Side-chain replacements in a minibinder for a Methylotenera XRE family regulator

The target was an XRE family transcriptional regulator from Methylotenera, or possibly one domain of it: MPKKIPENAPISIFALDMIKLWGKTISAQRKLRQITMRDFAHRMDVSLNTLQRIERGEHSVQAGNYLHAMNMLGILDRLCNTPENKMMESRTKRVRYPISKDDPDYF

The starting binder was a 76-residue miniprotein: NSEEIKKALMKELIELGKEFLDIVEETGDMEKLGEIFEEFLKIAEEVLAIGGVSPEERALMMFMFNMMLLILEPNN

Structure prediction before any mutation:
């Protein structure tokens, strides 16, 4: 029953939250790889200001730039999977922490 | 009111995703990150069990799941 949204539909709060999470994820992944903002902007062929807007999650930046950044970081394939069945199954199986030295598989 | 409960749970999931990323940036505490992921999975299961998940909500949940798993299991 799609009655209310079409009449005056600004960008949804969920879409805004998604874009913010995209930007934060890109920022975190870049930092984990020890890539500077300047170097990453050069790799993406965008201005430093544009990359700053991307990492802040500004919705006015086209989605293609976010996908481009994810692809340059090599993470696009993992972020765009369809994990719904894995979420239900993971409830019964613990996700192993990659850095744990004790690595106890606790049930 | 299952819709109100679902929306409240969705807000909790979003906040967990933001907290997760803040911790990645600030400390990288893998034990805490794992605890947040476990809580995320528990709440996500509750949301899916209630049903009526919009395409936008589903996309947001799927992204957060993939993002957290990527950070916790980067070698996959």

The site was largely helical. From binder helix 3, Phe63 reached into a mostly nonpolar cluster of target residues (Met18, Leu21, Trp22, Thr25, Met70 and Leu79), while Met62, Phe65, Asn66 and Leu70 lay along the target between Ile75 and Met87. Binder helix 1 formed salt bridges with the target's Asp17, Lys24 and Lys31.

All structures and binding effects came from computation and interface scoring rather than experiment. Each design was made from, and compared with, the best so far, called the incumbent. Replacements always refer to the binder.

The first design, Glu73Tyr, was predicted to be tolerated. This loop residue hydrogen-bonded to target Arg78 through its backbone, and tyrosine kept the bond although the binder moved. A main-chain interaction can plausibly survive a very different side chain. The starting binder remained the incumbent.

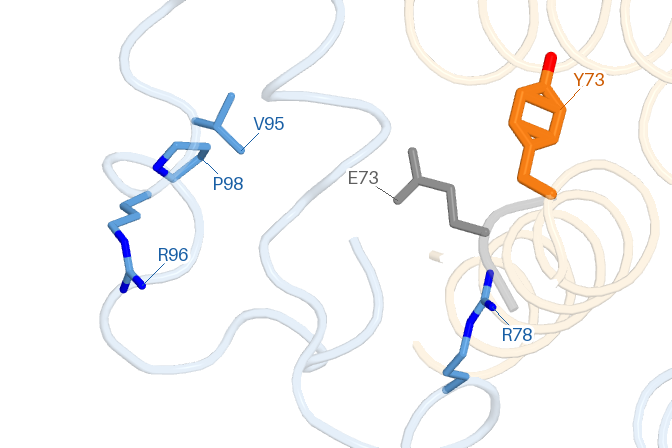
Glu73Tyr, with the old side chain in gray, the new one in orange, and target Arg78, Val95, Arg96 and Pro98 in blue. Each close-up shows one of several predicted models, with close polar atoms joined by dashes; the text follows the consensus of the predictions, so the two can differ.

Phe65Tyr + Leu72Asn left predicted affinity about the same. In helix 3, Tyr65 still touched target Met87 but exchanged Pro83 for Lys86, while position 72 had no consistent target partner before or after. One aromatic ring apparently served about as well as the other, and the pair was not kept.

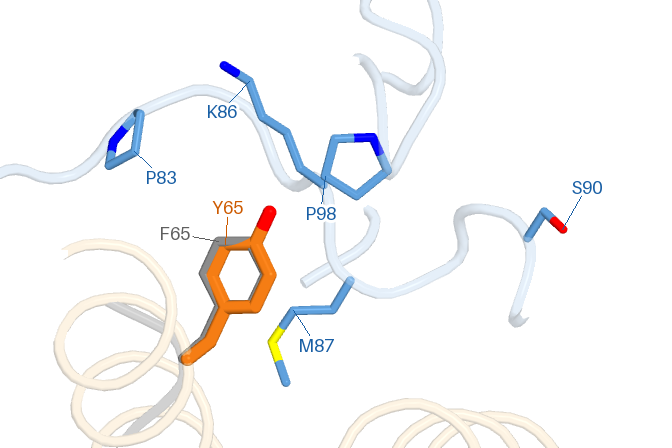
Phe65Tyr beside target Pro83, Lys86 and Met87.

Glu45Lys was expected neither to help nor to hurt. The helix 2 glutamate had only grazed target Met88, and lysine found no lasting partner. The binder shifted and its Lys18 lost the salt bridge to target Asp17, which suggested that neither this bridge nor the charge at position 45 was decisive. The incumbent stood.

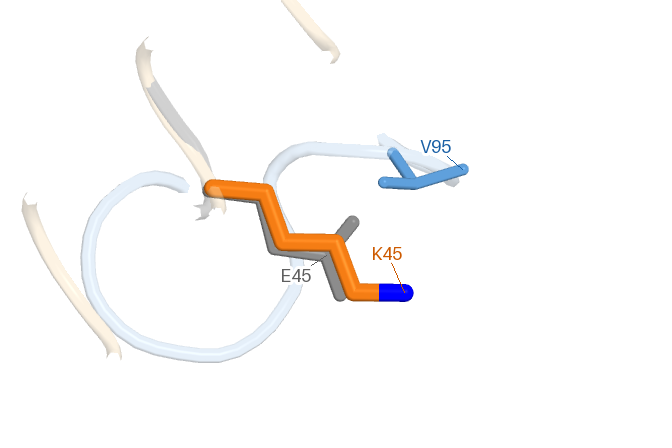
Glu45Lys near target Val95, with the old binder superimposed on the new pose.

With Phe63Ile + Glu73Asp, predicted affinity fell sharply. The binder could no longer be placed reliably, so its new contacts were unknown. Isoleucine, smaller and branched near the backbone, may have failed to fill the cluster around target Trp22 that Phe63 had occupied. The tolerance of tyrosine at position 73 made Phe63Ile the likelier cause, but neither replacement was tested alone. Both were discarded.

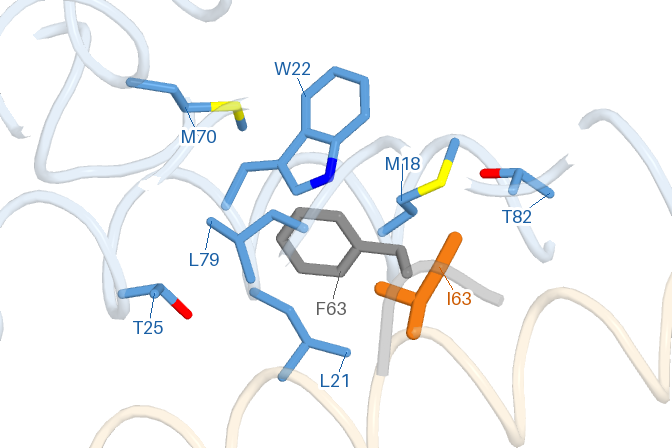
Phe63Ile among target Met18, Leu21, Trp22, Thr25, Met70 and Leu79.

Phe65His was predicted to be strongly advantageous and became the incumbent. Phenylalanine had rested against target Pro83 and Met87. Histidine retained Pro83 and met target Tyr97, both packing against it and forming a hydrogen bond. The binder settled into a new position, with its Arg58 and Met62 also touching that tyrosine. Histidine combines a flat ring with hydrogen-bonding nitrogens, which probably helped it engage the target's C-terminal loop.

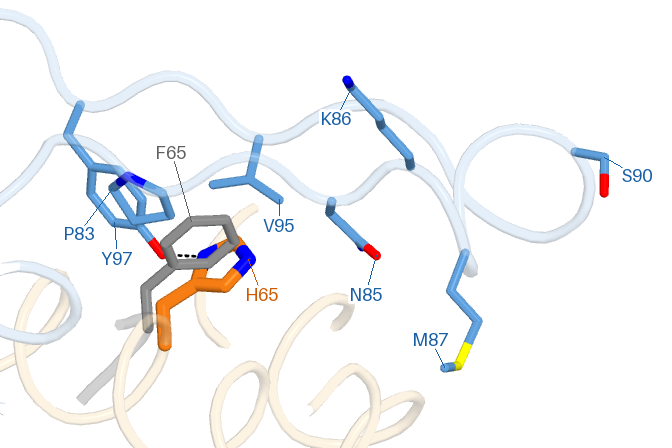
Phe65His with target Pro83, Met87, Val95 and Tyr97.

Arg58Tyr was inferior by the score and was dropped. From helix 3, arginine had lain against target Tyr97 and Ile99, whereas tyrosine held no steady contact. The binder moved, and its Met62 and His65 both parted from target Pro83. A long, flexible side chain seemed better able to follow the target loop than a rigid ring.

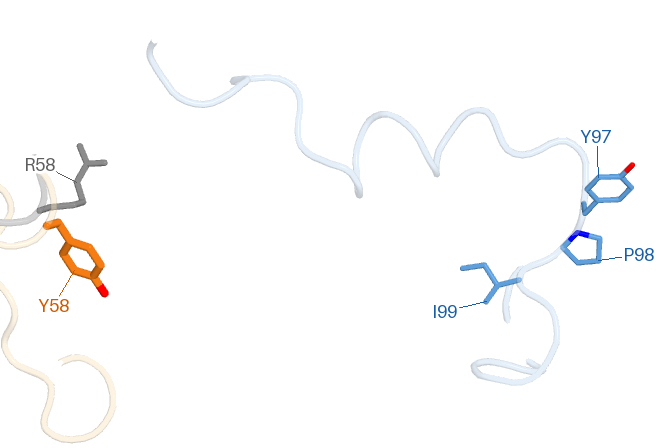
Arg58Tyr beside target Tyr97, Pro98 and Ile99.

His65Tyr was expected to hurt, so histidine stayed. Tyrosine touched target Met87 in place of Pro83 and Tyr97, the hydrogen bond disappeared, and binder Met62 also lost target Tyr97. Since tyrosine is itself aromatic and able to hydrogen-bond, the advantage of histidine probably lay in its smaller size and the placement of its polar atoms.

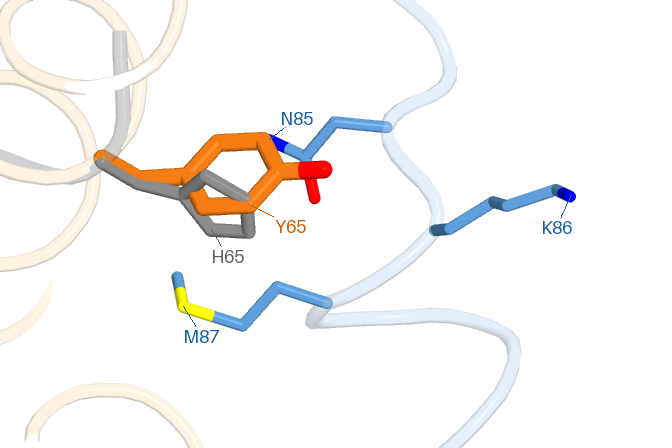
His65Tyr near target Asn85, Lys86 and Met87, with the old binder superimposed on the new pose.

Predicted affinity rose with Ile14Val, which joined His65 in the incumbent. Both side chains at this helix 1 position touched target Asp17, and binder Glu25 gained a contact with target Ser27. A side chain shorter by one carbon may have let the helix sit more comfortably, although the contacts gave no clear explanation.

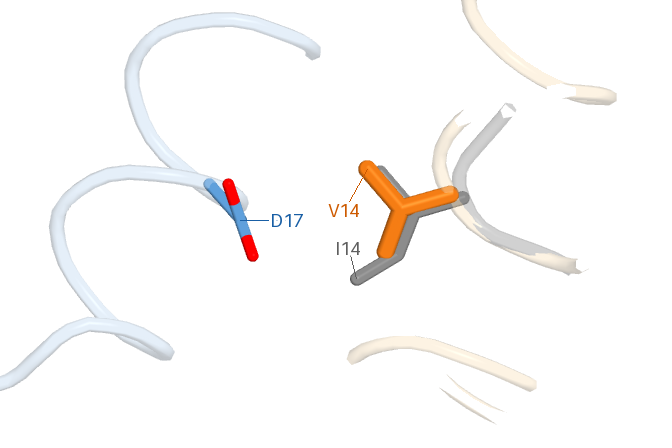
Ile14Val next to target Asp17.

Asn76Gln was predicted to be neutral and was not adopted. The binder's C-terminal asparagine had brushed target Arg78, Glu84 and Lys86, and glutamine brushed only Arg78. Binder Leu48, Arg58 and Met61 lost their packing against target Tyr97 without evident cost. Lengthening an amide at the fringe of the site appeared to matter little.

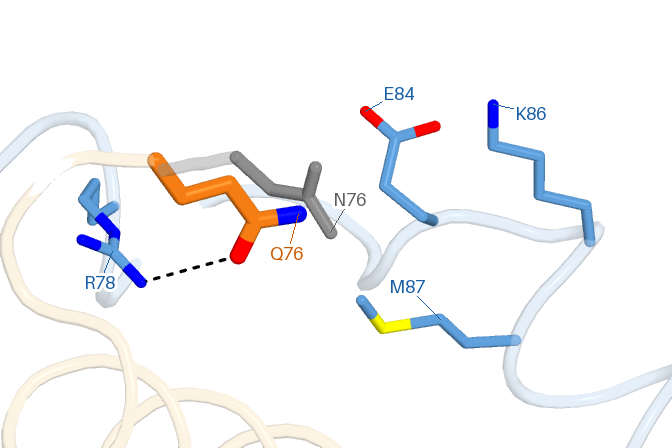
Asn76Gln with target Arg78, Glu84, Lys86 and Met87.

Glu25Val + Ile71Val was superior by the score, and both replacements were carried forward. In helix 1, Glu25 had formed a salt bridge with target Lys31 and hydrogen bonds to Ser27 and the backbone of Ala28. Valine gave these up and simply lay against Ala28 and Lys31. In helix 3, Ile71 had lightly touched target Gln29 and Leu32, and Val71 kept only the former. Exposed polar bonds compete with water, so nonpolar packing against alanine and the lysine's carbon chain may have been a good exchange. The credit, however, could not be divided between the replacements.

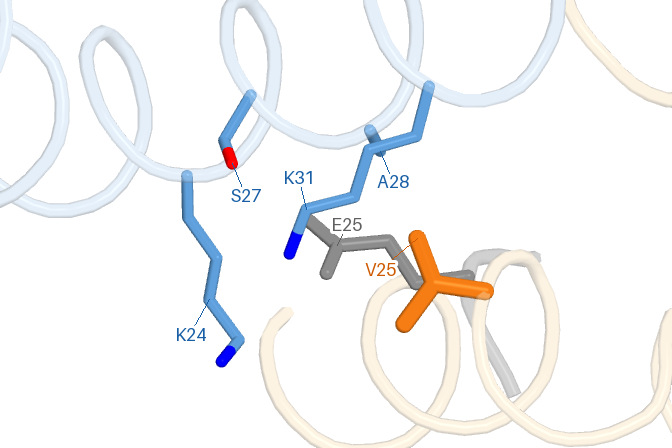
Glu25Val beside target Lys24, Ser27, Ala28 and Lys31.

Asn66Trp was predicted to be severely damaging. The helix 3 asparagine had fitted against target Arg78, Leu79 and Pro83 while hydrogen-bonding to the backbone of Asn81. Tryptophan lost all of these and touched target Met88 instead, and binder Met62, His65 and Leu70 also gave up contacts. The indole was probably too large for so close an approach to the target's main chain. Asparagine was retained.

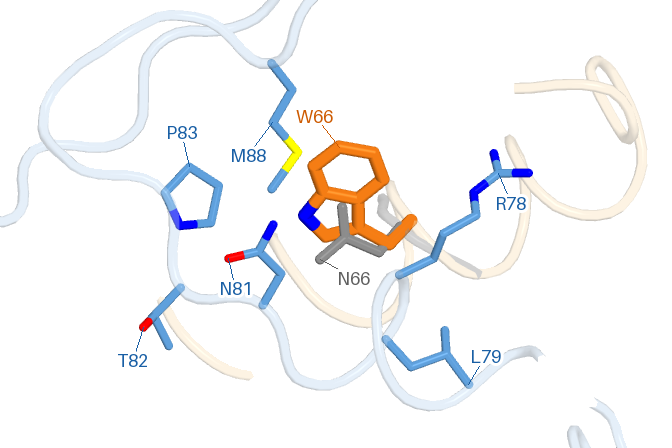
Asn66Trp among target Arg78, Leu79, Asn81, Pro83 and Met88.

Leu41Gln scored about level with the incumbent, which stayed in place. Leucine in helix 2 had contacted target Lys93 and Val95, and glutamine kept Val95. This part of the loop did not seem to require a strictly hydrophobic partner.

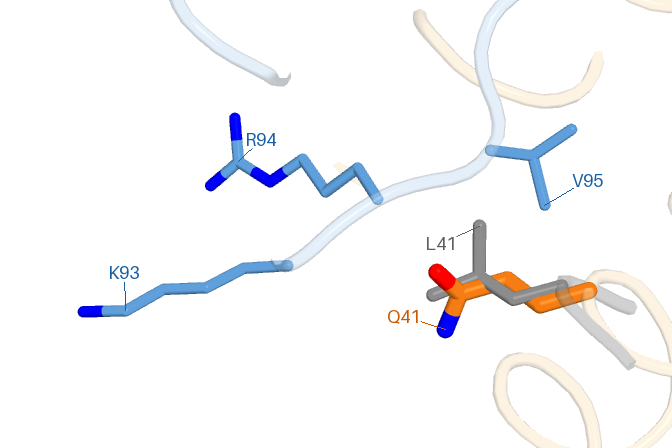
Leu41Gln near target Lys93, Arg94 and Val95.

Met62Tyr + Asn66Ser lowered predicted affinity and was set aside. Met62 had lain against target Thr82, Pro83 and Tyr97, but tyrosine merely skimmed Lys86. Ser66 kept only target Leu79 and lacked the hydrogen bond to Asn81. As the binder repositioned, helix 2 lost contacts with the target loop. A stiff ring at position 62, insufficient reach at position 66, or both could have been responsible.

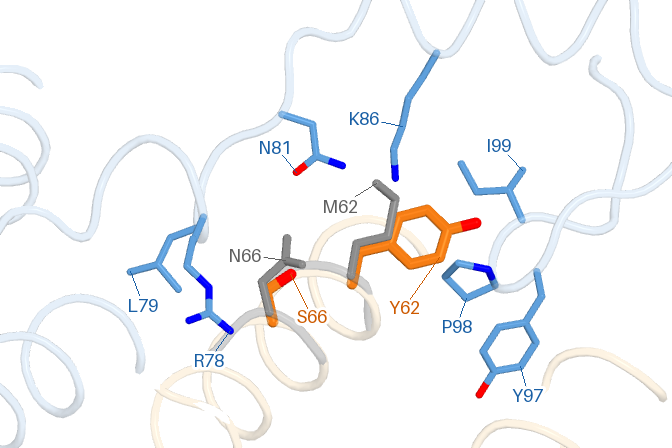
Met62Tyr + Asn66Ser with target Arg78, Leu79, Asn81, Lys86 and Tyr97.

Glu56Gln was predicted to be tolerated, without displacing the incumbent. Near the start of helix 3, either side chain rested on target Phe14, and binder Leu60 regained a contact with that ring. The two residues are similar in shape, so the negative charge appeared dispensable.

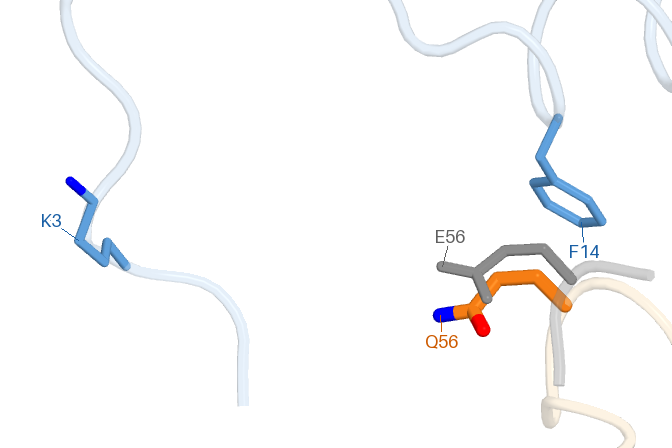
Glu56Gln beside target Lys3 and Phe14.

Leu70Phe was expected to hurt greatly and was rejected. From helix 3, leucine had nestled among target Gln29, Ile75, Arg78 and Leu79. Phenylalanine lost Leu79, the binder shifted, and its distant Leu41, Leu48 and Arg58 lost interactions with the target loop. A new salt bridge from binder Glu73 to target Arg78 did not compensate. The broader ring may have acted as a wedge, disturbing the fit well beyond its own neighbors.

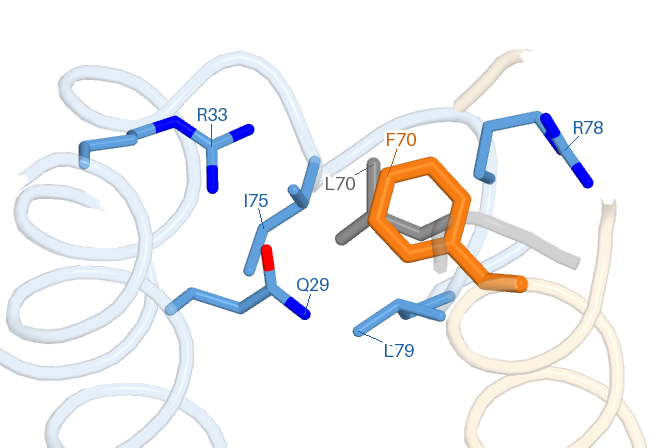
Leu70Phe among target Gln29, Arg33, Ile75, Arg78 and Leu79.

Leu21Tyr + Met67Trp was far inferior by the score and was not kept. Binder Leu21, in helix 1, had touched target Lys24 and Thr25, and binder Met67, in helix 3, had met the same threonine. The new design gave no trustworthy model of the complex. Crowding by large rings converging on one spot was a reasonable guess, but neither replacement could be blamed individually.

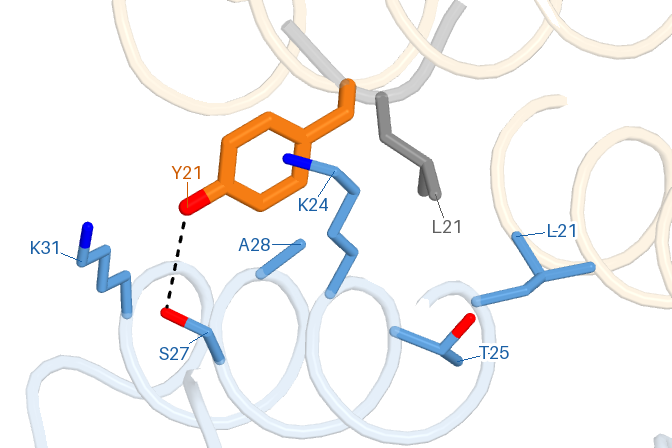
Binder Leu21Tyr with the target's Leu21, Lys24, Thr25 and Ala28.

Predicted affinity fell steeply with Gly51Tyr + His65Val, leaving the incumbent unchanged. The bound arrangement was too uncertain for contacts to be read. His65 had by then been touching target Pro83, Met88, Val95 and Tyr97, and a valine side chain could not reproduce its hydrogen bond. Gly51 had no regular target contact, but replacing a loop glycine can strain a fold, so either replacement might have contributed.

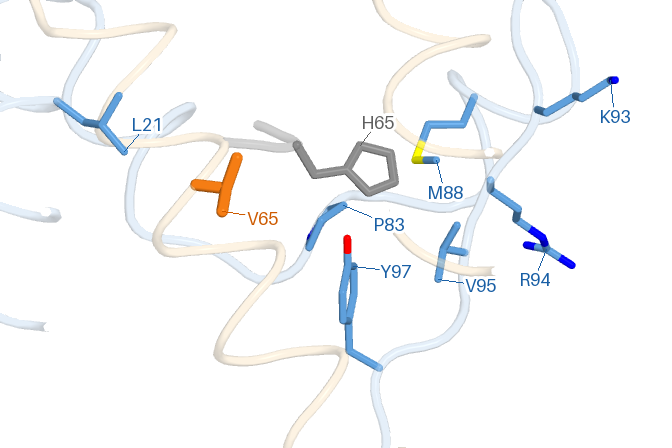
His65Val near target Pro83, Met88, Val95 and Tyr97, with the variant superimposed on the earlier design's pose.

The best design overall carried Ile14Val + Glu25Val + Phe65His + Ile71Val. Its interface was confidently modelled, and it was far superior to the starting binder by the score.

Its sequence was: NSEEIKKALMKELVELGKEFLDIVVETGDMEKLGEIFEEFLKIAEEVLAIGGVSPEERALMMFMHNMMLLVLEPNN

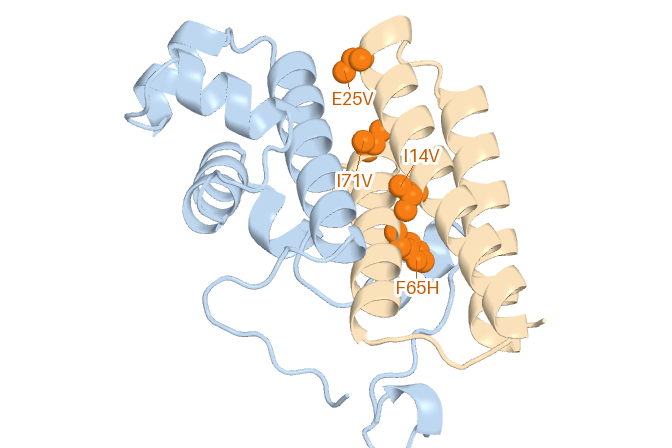
The whole final complex, with the target in pale blue, the binder in pale orange and the side chains that differ from the start as orange spheres.

Against this target, the predictions favored an interface centered on binder helix 3. It used an aromatic Phe63 in the nonpolar cluster, an aliphatic Leu70 beside target Ile75 and Leu79, and a compact amide, Asn66, against the backbone of target Asn81. The clearest predicted gain came from a small polar ring, His65, hydrogen-bonded to target Tyr97, with the binder's flexible Arg58 and Met62 also engaging that loop. On helix 1, the predictions favored valine at position 14 and, in combination with Val71 on helix 3, at position 25. Binder positions 41, 45, 56, 72, 73 and 76 each accepted a replacement with little computed effect.

The main thing to avoid was added aromatic bulk at closely fitted binder positions. Predicted affinity fell with tyrosine in place of Arg58 or His65, tryptophan at 66 and phenylalanine at 70, and in paired designs that put rings at 62 or at 21 and 67. Pairs that shrank Phe63, His65 or Asn66 also fared poorly, so the predictions favored preserving both size and chemistry at the center of the site.